The target was a putative effector protein from Ceratobasidium theobromae.

Target sequence: MQLINFLAFVGTSFLALGGVQAAENFRATCKDIKLKSNTVLQASCQKADGKYSSSSLDLNKCIVNNNWKLQCQANGNFGNSCRNCSYQDFGALYCYCDPGSNFASINLDTCIGNNNGQLFCFL

Starting antibody Fv: VH: EVQLVQSGAEVKKPGSSVKVSCKASGYTFTSSVIHWVRQAPGQGLEWIGYIELLYDEAKYAQKFQGRVTLTSDKSTSTAYMELSSLRSEDTAVYYCARHNVNSPYWDVWGQGTTVTVSS VL: DIQMTQSPSSLSASVGDRVTITCRASEHVGKLTSWYQQKPGKVPKLLIYNAHSLAEGVPSRFSGSGSGTDFTLTISSLQPEDVATYYCQHSLLGPYTFGQGTRLEIK

Computed backbone of the complex, before any changes:
Amino acid sequence: MQLINFLAFVGTSFLALGGVQAAENFRATCKDIKLKSNTVLQASCQKADGKYSSSSLDLNKCIVNNNWKLQCQANGNFGNSCRNCSYQDFGALYCYCDPGSNFASINLDTCIGNNNGQLFCFL
Amino acid sequence: EVQLVQSGAEVKKPGSSVKVSCKASGYTFTSSVIHWVRQAPGQGLEWIGYIELLYDEAKYAQKFQGRVTLTSDKSTSTAYMELSSLRSEDTAVYYCARHNVNSPYWDVWGQGTTVTVSS
Amino acid sequence: DIQMTQSPSSLSASVGDRVTITCRASEHVGKLTSWYQQKPGKVPKLLIYNAHSLAEGVPSRFSGSGSGTDFTLTISSLQPEDVATYYCQHSLLGPYTFGQGTRLEIK
């Protein structure tokens, strides 16, 4: 099924209502966002019924370290080479990554979405 | 060229409010955070808060919580700081500064806006 | 809140001297610190970010070091144009506090 057909099923081309499935931009519908254990994103995310549920996502499933450039990639396992990571309240993940323990960052909204209260990799 | 241009100097009475503007140009406004900092005469730099411009989410230093409101107007690429219940110790130069969220630093500062609070 | 404490609060030195300014964070901030220069009547200018990295256009006589809680700004050979107040700042999490500043003057 094509992405266009899925958007047509929702009846709009945008996420104005915070609908049944939010694709990217998890920060639009999630709160209480924090990072645990260097790689695990936790948040309280809005469901289709408007209620919030707790969700966790291992960002190794979503992010790769490509020579200090953090990028969205399935099972990128960035945690194998990145450490001392922190979540910034404005949506960035900051890390220090091999080689050389150099600074690297990514805007998590580009890789992470909310599907009915569950964080997922939007790739 | 990336620029932040702030509104002009203001003279205010105690108990009133001031709203300072910070107009951004030369970059994608919503891709950044705008920080607000003040500097009283002869004193150091004091962080007031920031506004994240994609979702209009603001955070404030505890000292200013309840007296400061940060807003934006995306159609004019302008951030605003409103400080209420002004006192003489609020006399300062107020700066805005851009924070590209992919960098651990603030790279562009506005020219500053002098706010004088006197009776 | 993470407090940043600078030392000294002021100093005078001669042209050519090596100048060292220190900054201590009340909690570990990793390498997420910056140094700013503010010349009289001017806006602050970024010198050092990420504890060690020179900002674009900053002369190589400036350097930064440290991680965790203890950070240093060094000017290897002081020049007349370096007369300014210097501020450290952390950027780990808000509030993004500044050190109280170090006023540097030429003897």

All structures and outcomes described here were predicted rather than measured, and real binding may differ.

The first round combined H:L54H/H:Y55D/L:L32I (H: and L: mark the binder's heavy and light chains, each numbered sequentially; target residues have no prefix). In CDR-H2, H:Leu54 had grazed Asp109, while H:Tyr55 had rested on Arg27 and Ala28 and hydrogen-bonded to Asp109. In CDR-L1, L:Leu32 had lain against Tyr94 and Phe103. With these edits, the binder ended up with far worse predicted binding than at the start. It could not be placed reliably on the target, so no contacts were available to explain the loss.

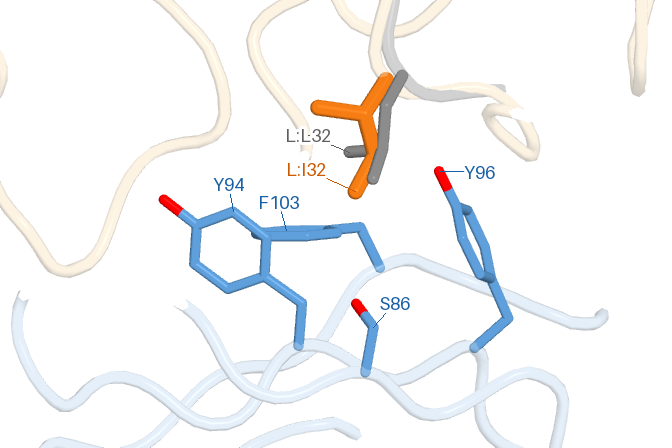
L:L32I near Tyr94 and Phe103, with the old side chain gray, the new one orange and target residues blue. Here and below, any dashes link polar atoms that lie close in one sampled model; the discussion ignores those that don't recur across predictions.

Round two introduced H:Y55H/H:P104T, replacing the same tyrosine and a CDR-H3 proline that had touched Phe103. The modelled interface afterwards was less stable. H:His55 hydrogen-bonded to Arg27 and Asp109, and H:Thr104 met Tyr94 and Phe103, but L:Lys31 left Tyr96. The new contacts may not have repaid the loss of tyrosine's broad ring or proline's rigidity.

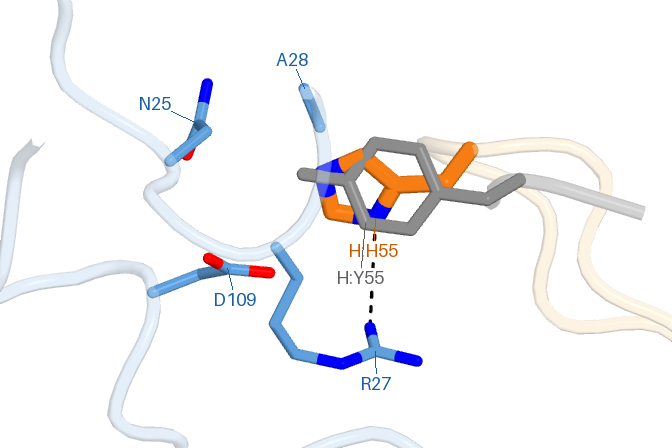
H:Y55H beside Arg27, Ala28 and Asp109.

In round three, L:G30Q/L:G94S replaced glycines in CDR-L1 and CDR-L3, neither of which had made lasting contact with the target. For this binder, the predicted association was favored over the starting design, and both edits were carried forward. L:Gln30 lay against Asn84 and hydrogen-bonded to its backbone, L:Ser94 brushed Asp89, and L:Asn50 gained packing against Tyr96. Glutamine's long reach and polar tip offered a plausible explanation, although this round did not separate the edits.

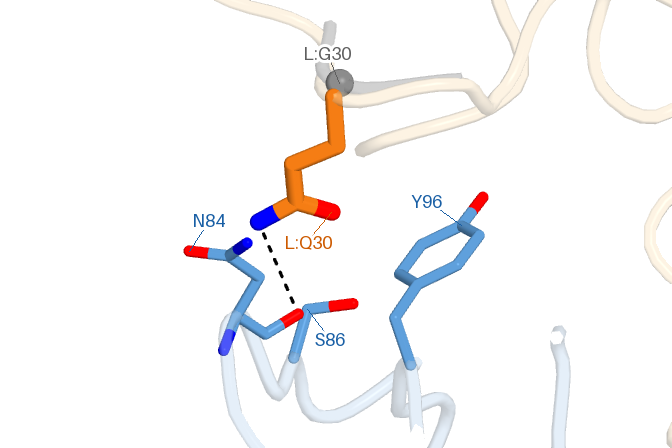
L:G30Q with Asn84, Ser86 and Tyr96.

Round four tested H:Y55V/L:L93R, exchanging the tyrosine on Arg27, Ala28 and Asp109 and a CDR-L3 leucine that had skimmed Tyr87. According to the model, the pair likely diminished binding. H:Val55 scarcely reached Arg27, and L:Arg93 only brushed Asp89. New hydrogen bonds formed to Asp89, but H:Glu57 lost its salt bridge to Arg27. Valine was probably too short to cover this helical patch, though the arginine may also have contributed.

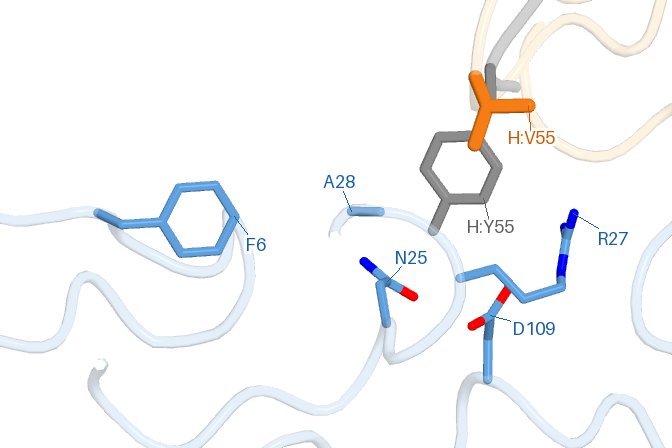
H:Y55V facing Arg27, Ala28 and Asp109.

Round five made H:D56G/H:H99L/L:Q30G. H:Asp56 in CDR-H2 had made no consistent contact, H:His99 in CDR-H3 had touched Phe90 and hydrogen-bonded to Tyr94, and L:Gln30 had engaged Asn84. Introduced into the binder, these edits compromised the predicted affinity. H:Leu99 still met Phe90, but its nonpolar side chain could not bond to Tyr94, and neither glycine engaged the target. The hydrogen bonds from the H:Val101 backbone to Tyr94 and from L:Asn50 to Tyr96 also disappeared, suggesting a cumulative cost in polar contacts.

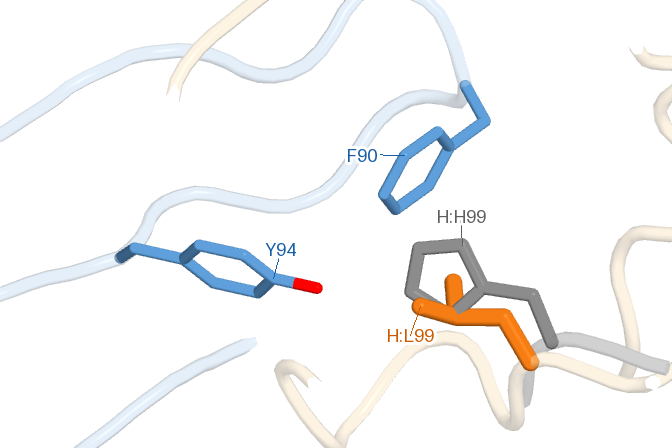
H:H99L next to Phe90 and Tyr94.

In round six, H:L54Y/H:V101M/H:P104L altered the leucine near Asp109, the proline on Phe103, and a CDR-H3 valine that had contacted Phe90 while its backbone bonded to Tyr94. In this variant, the computed interaction was greatly weakened. The binder shifted on the target, with H:Tyr54 only grazing Met1 and Asn25. H:Met101 and H:Leu104 still met aromatic residues, but hydrogen bonds to Tyr94 and Ser105 were lost. The larger side chains may have pushed CDR-H3 out of register with the target's strands.

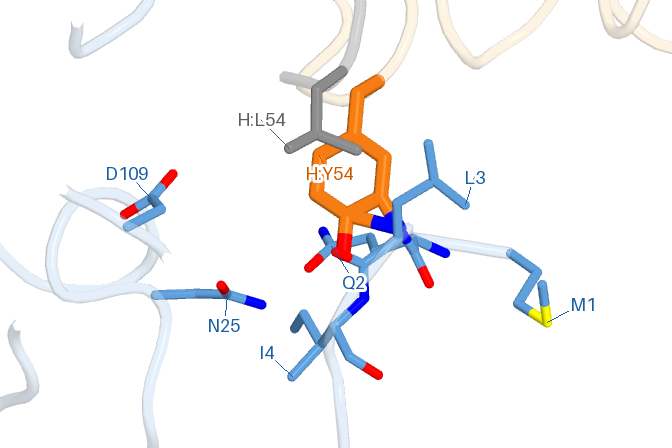
H:L54Y near Met1, Asn25 and Asp109.

Round seven made the single edit L:K31R, at a CDR-L1 lysine that had leaned on Tyr96. The binder was predicted to end up binding about as well as before, and the edit was not kept. Arginine retained that contact and added a hydrogen bond to the Ser101 backbone, which perhaps offered little advantage over bonding to water.

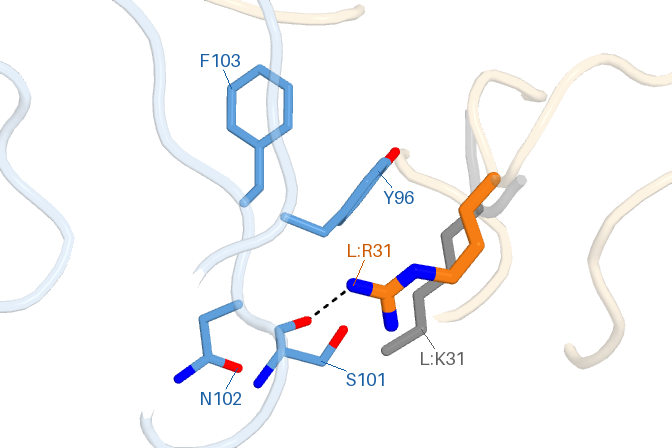
L:K31R alongside Tyr96 and Ser101.

Round eight paired H:V101I/L:Q30G, changing the valine at Phe90 and Tyr94 and the glutamine at Asn84. The modelled interface was plausibly as stable as before, so the best design so far stood. H:Ile101 kept valine's contacts and also reached Asn107, whereas L:Gly30 gave up Asn84. A gain and a loss may have cancelled.

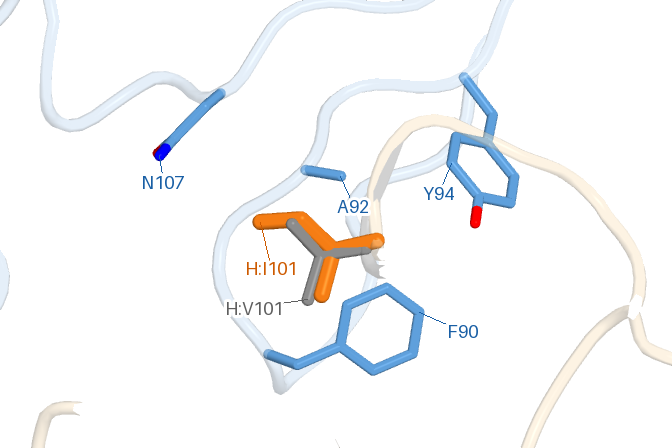
H:V101I among Phe90, Ala92, Tyr94 and Asn107.

In round nine, H:Y50F/L:Y96F removed the hydroxyls from a CDR-H2 tyrosine resting on Phe90 and a CDR-L3 tyrosine at the margin of Gln88 and Phe90. The predicted association was on par with the best design so far, and neither edit was retained. Both rings kept their contacts, and H:Phe50 also met Asp89, suggesting that the hydroxyls contributed little.

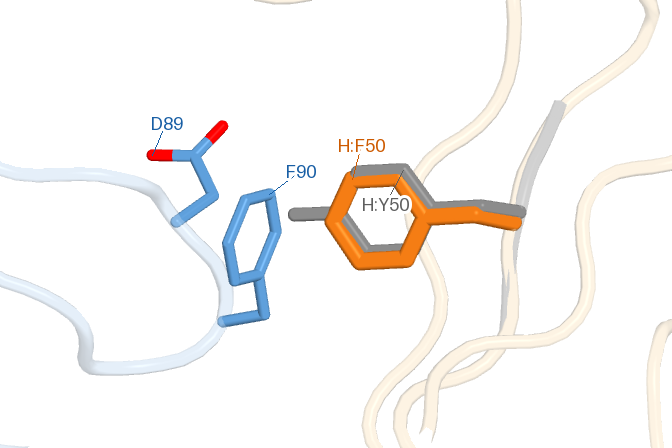
H:Y50F beside Asp89 and Phe90.

Round ten applied H:V101I alone to the valine contacting Phe90 and Tyr94. From what the model indicated, the edit likely enhanced binding, and it was carried forward. Isoleucine, beta-branched like valine, preserved both the Phe90 contact and the backbone bond to Tyr94, while its extra carbon apparently filled space beside Asn107. This design differed from that of round eight only in having L:Gln30, which supported a real contribution from the glutamine within the model.

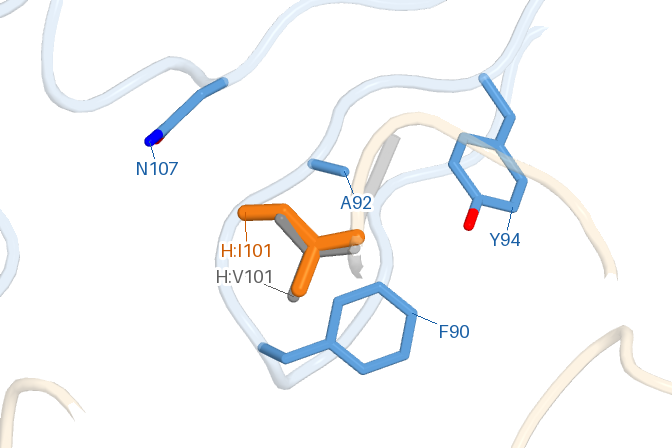
H:V101I with Phe90, Tyr94 and Asn107.

Round eleven combined H:P104F/L:S91N/L:Y96M. The proline had sat against Phe103, while in CDR-L3 L:Ser91 had lightly touched Gln88, and L:Tyr96 both Gln88 and Phe90. Together, the edits gave a severely compromised predicted affinity. H:Phe104 spread over Tyr94, Phe103 and Ser105, L:Met96 met Asp89 and Phe90, and L:Asn91 found no stable partner. H:Ile101, meanwhile, lost Asn107 and its backbone bond to Tyr94, so the extra packing may have come at the expense of CDR-H3 geometry.

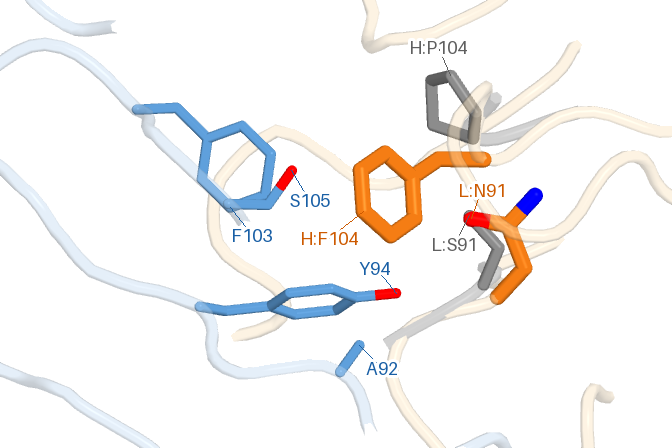
H:P104F/L:S91N with Tyr94, Phe103 and Ser105, the previous binder superimposed on the new pose.

In round twelve, H:I101L/L:N50M replaced the isoleucine at Phe90, Tyr94 and Asn107 and a CDR-L2 asparagine that had touched and hydrogen-bonded to Tyr96. In this variant, the modelled interaction was much weakened. H:Leu101 kept only Phe90, and L:Met50 lay against Tyr96 and Phe103 without the hydrogen bond. Like methionine in round six, leucine lacked a beta branch and lost the Tyr94 bond, suggesting that branching helped to position the backbone, although neither was tested alone.

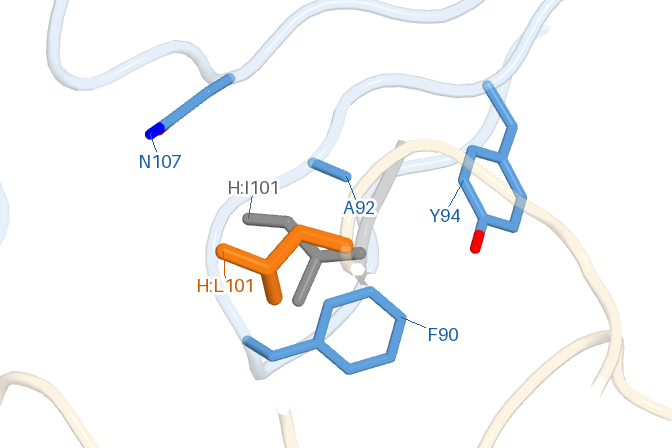
H:I101L among Phe90, Tyr94 and Asn107.

Round thirteen introduced H:H99Q/H:N102T into CDR-H3, where the histidine had engaged Phe90 and Tyr94 and the asparagine had made a backbone hydrogen bond to Ser105. The binder ended up with better predicted binding, and both edits were kept. H:Gln99, unlike the earlier leucine, preserved the Tyr94 bond as well as the Phe90 contact. H:Thr102 retained the Ser105 bond and added packing against Ile106 and Asn107, while H:Pro104 gained Tyr94 and L:Asn50 gained Phe103. The pair probably gave a closer fit without sacrificing hydrogen bonds.

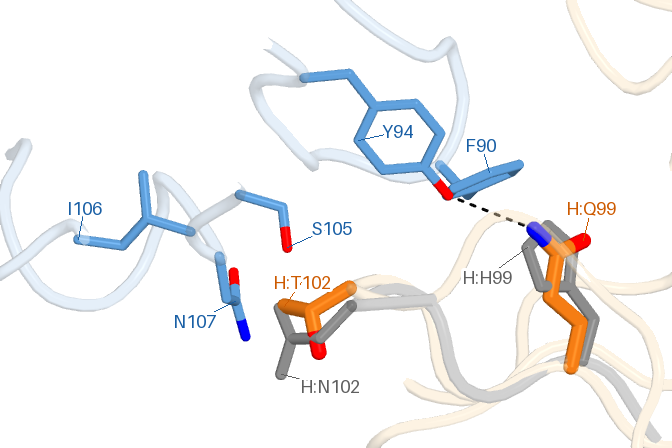
H:H99Q/H:N102T with Phe90, Tyr94, Ser105, Ile106 and Asn107.

Round fourteen tested H:L53P/H:L54K/H:S103K. In CDR-H2, H:Leu53 had lacked a regular target partner and H:Leu54 had only grazed Asp109; in CDR-H3, H:Ser103 had bonded to Tyr94 through its backbone. The predicted association was favored over the best design so far, and all three edits were adopted. H:Lys54 formed a salt bridge with Asp109 and a hydrogen bond to Asn25, H:Pro53 made no lasting contact, and H:Lys103 kept the backbone bond. A positive charge beside the acidic Asp109 was the most visible explanation, but no variant isolated it.

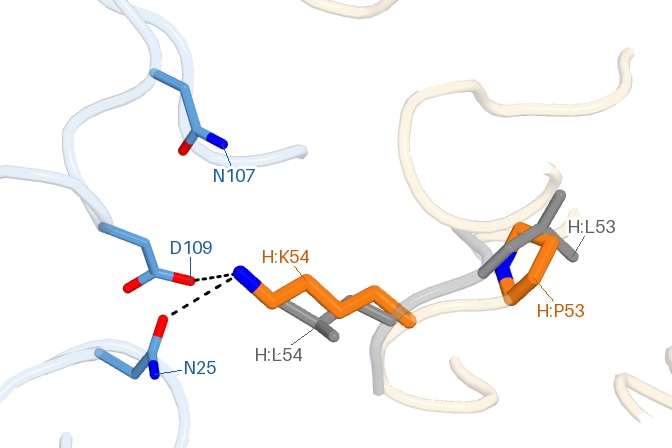
H:L53P/H:L54K near Asn25, Asn107 and Asp109.

This last design was the best overall, carrying H:L53P/H:L54K/H:H99Q/H:V101I/H:N102T/H:S103K and L:G30Q/L:G94S. It was predicted to bind far better than the starting design, and its interface was modelled with confidence.

Final sequence: VH: EVQLVQSGAEVKKPGSSVKVSCKASGYTFTSSVIHWVRQAPGQGLEWIGYIEPKYDEAKYAQKFQGRVTLTSDKSTSTAYMELSSLRSEDTAVYYCARQNITKPYWDVWGQGTTVTVSS VL: DIQMTQSPSSLSASVGDRVTITCRASEHVQKLTSWYQQKPGKVPKLLIYNAHSLAEGVPSRFSGSGSGTDFTLTISSLQPEDVATYYCQHSLLSPYTFGQGTRLEIK

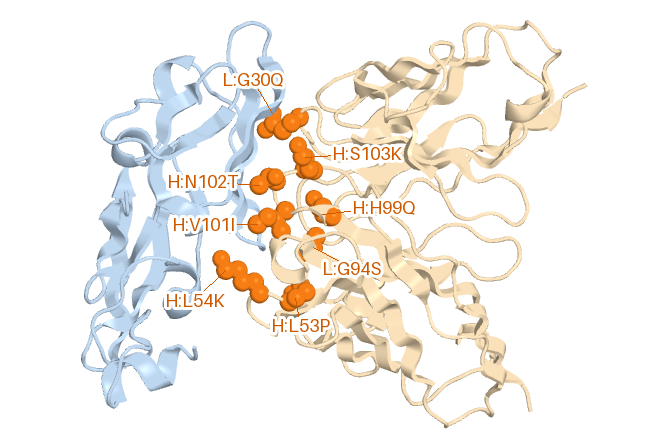
The whole final complex, with the target pale blue, the binder pale orange and side chains that differ from the start as orange spheres.

Overall, the predictions favored a binder that covered the target's aromatic residues while preserving nearby hydrogen bonds. Phe90 was surrounded by H:Val33, H:Tyr50, H:Glu52 and CDR-H3, which also followed the strands bearing Tyr94 and Ser105. The clearest preference was for beta-branched isoleucine at H:101, and the best design combined it with polar glutamine at H:99, threonine at H:102 and proline at H:104. In the light chain, the favored arrangement had a long polar side chain at L:30 reaching Asn84, leucine at L:32 against Tyr94 and Phe103, and asparagine at L:50 bonding to Tyr96. In CDR-H2, it kept H:Tyr55 over the helical patch and matched charges, pairing H:Glu52 with Arg27, H:Lys54 with Asp109 and H:Lys59 with Asp89.

The predictions disfavored designs with smaller residues at H:55, replacements for H:Pro104, leucine or methionine at H:101, or nonpolar residues at H:99 or L:50, although all of these came from combined edits. Every variant modelled as losing the backbone bond from H:101 to Tyr94 fared worse, whatever packing it gained.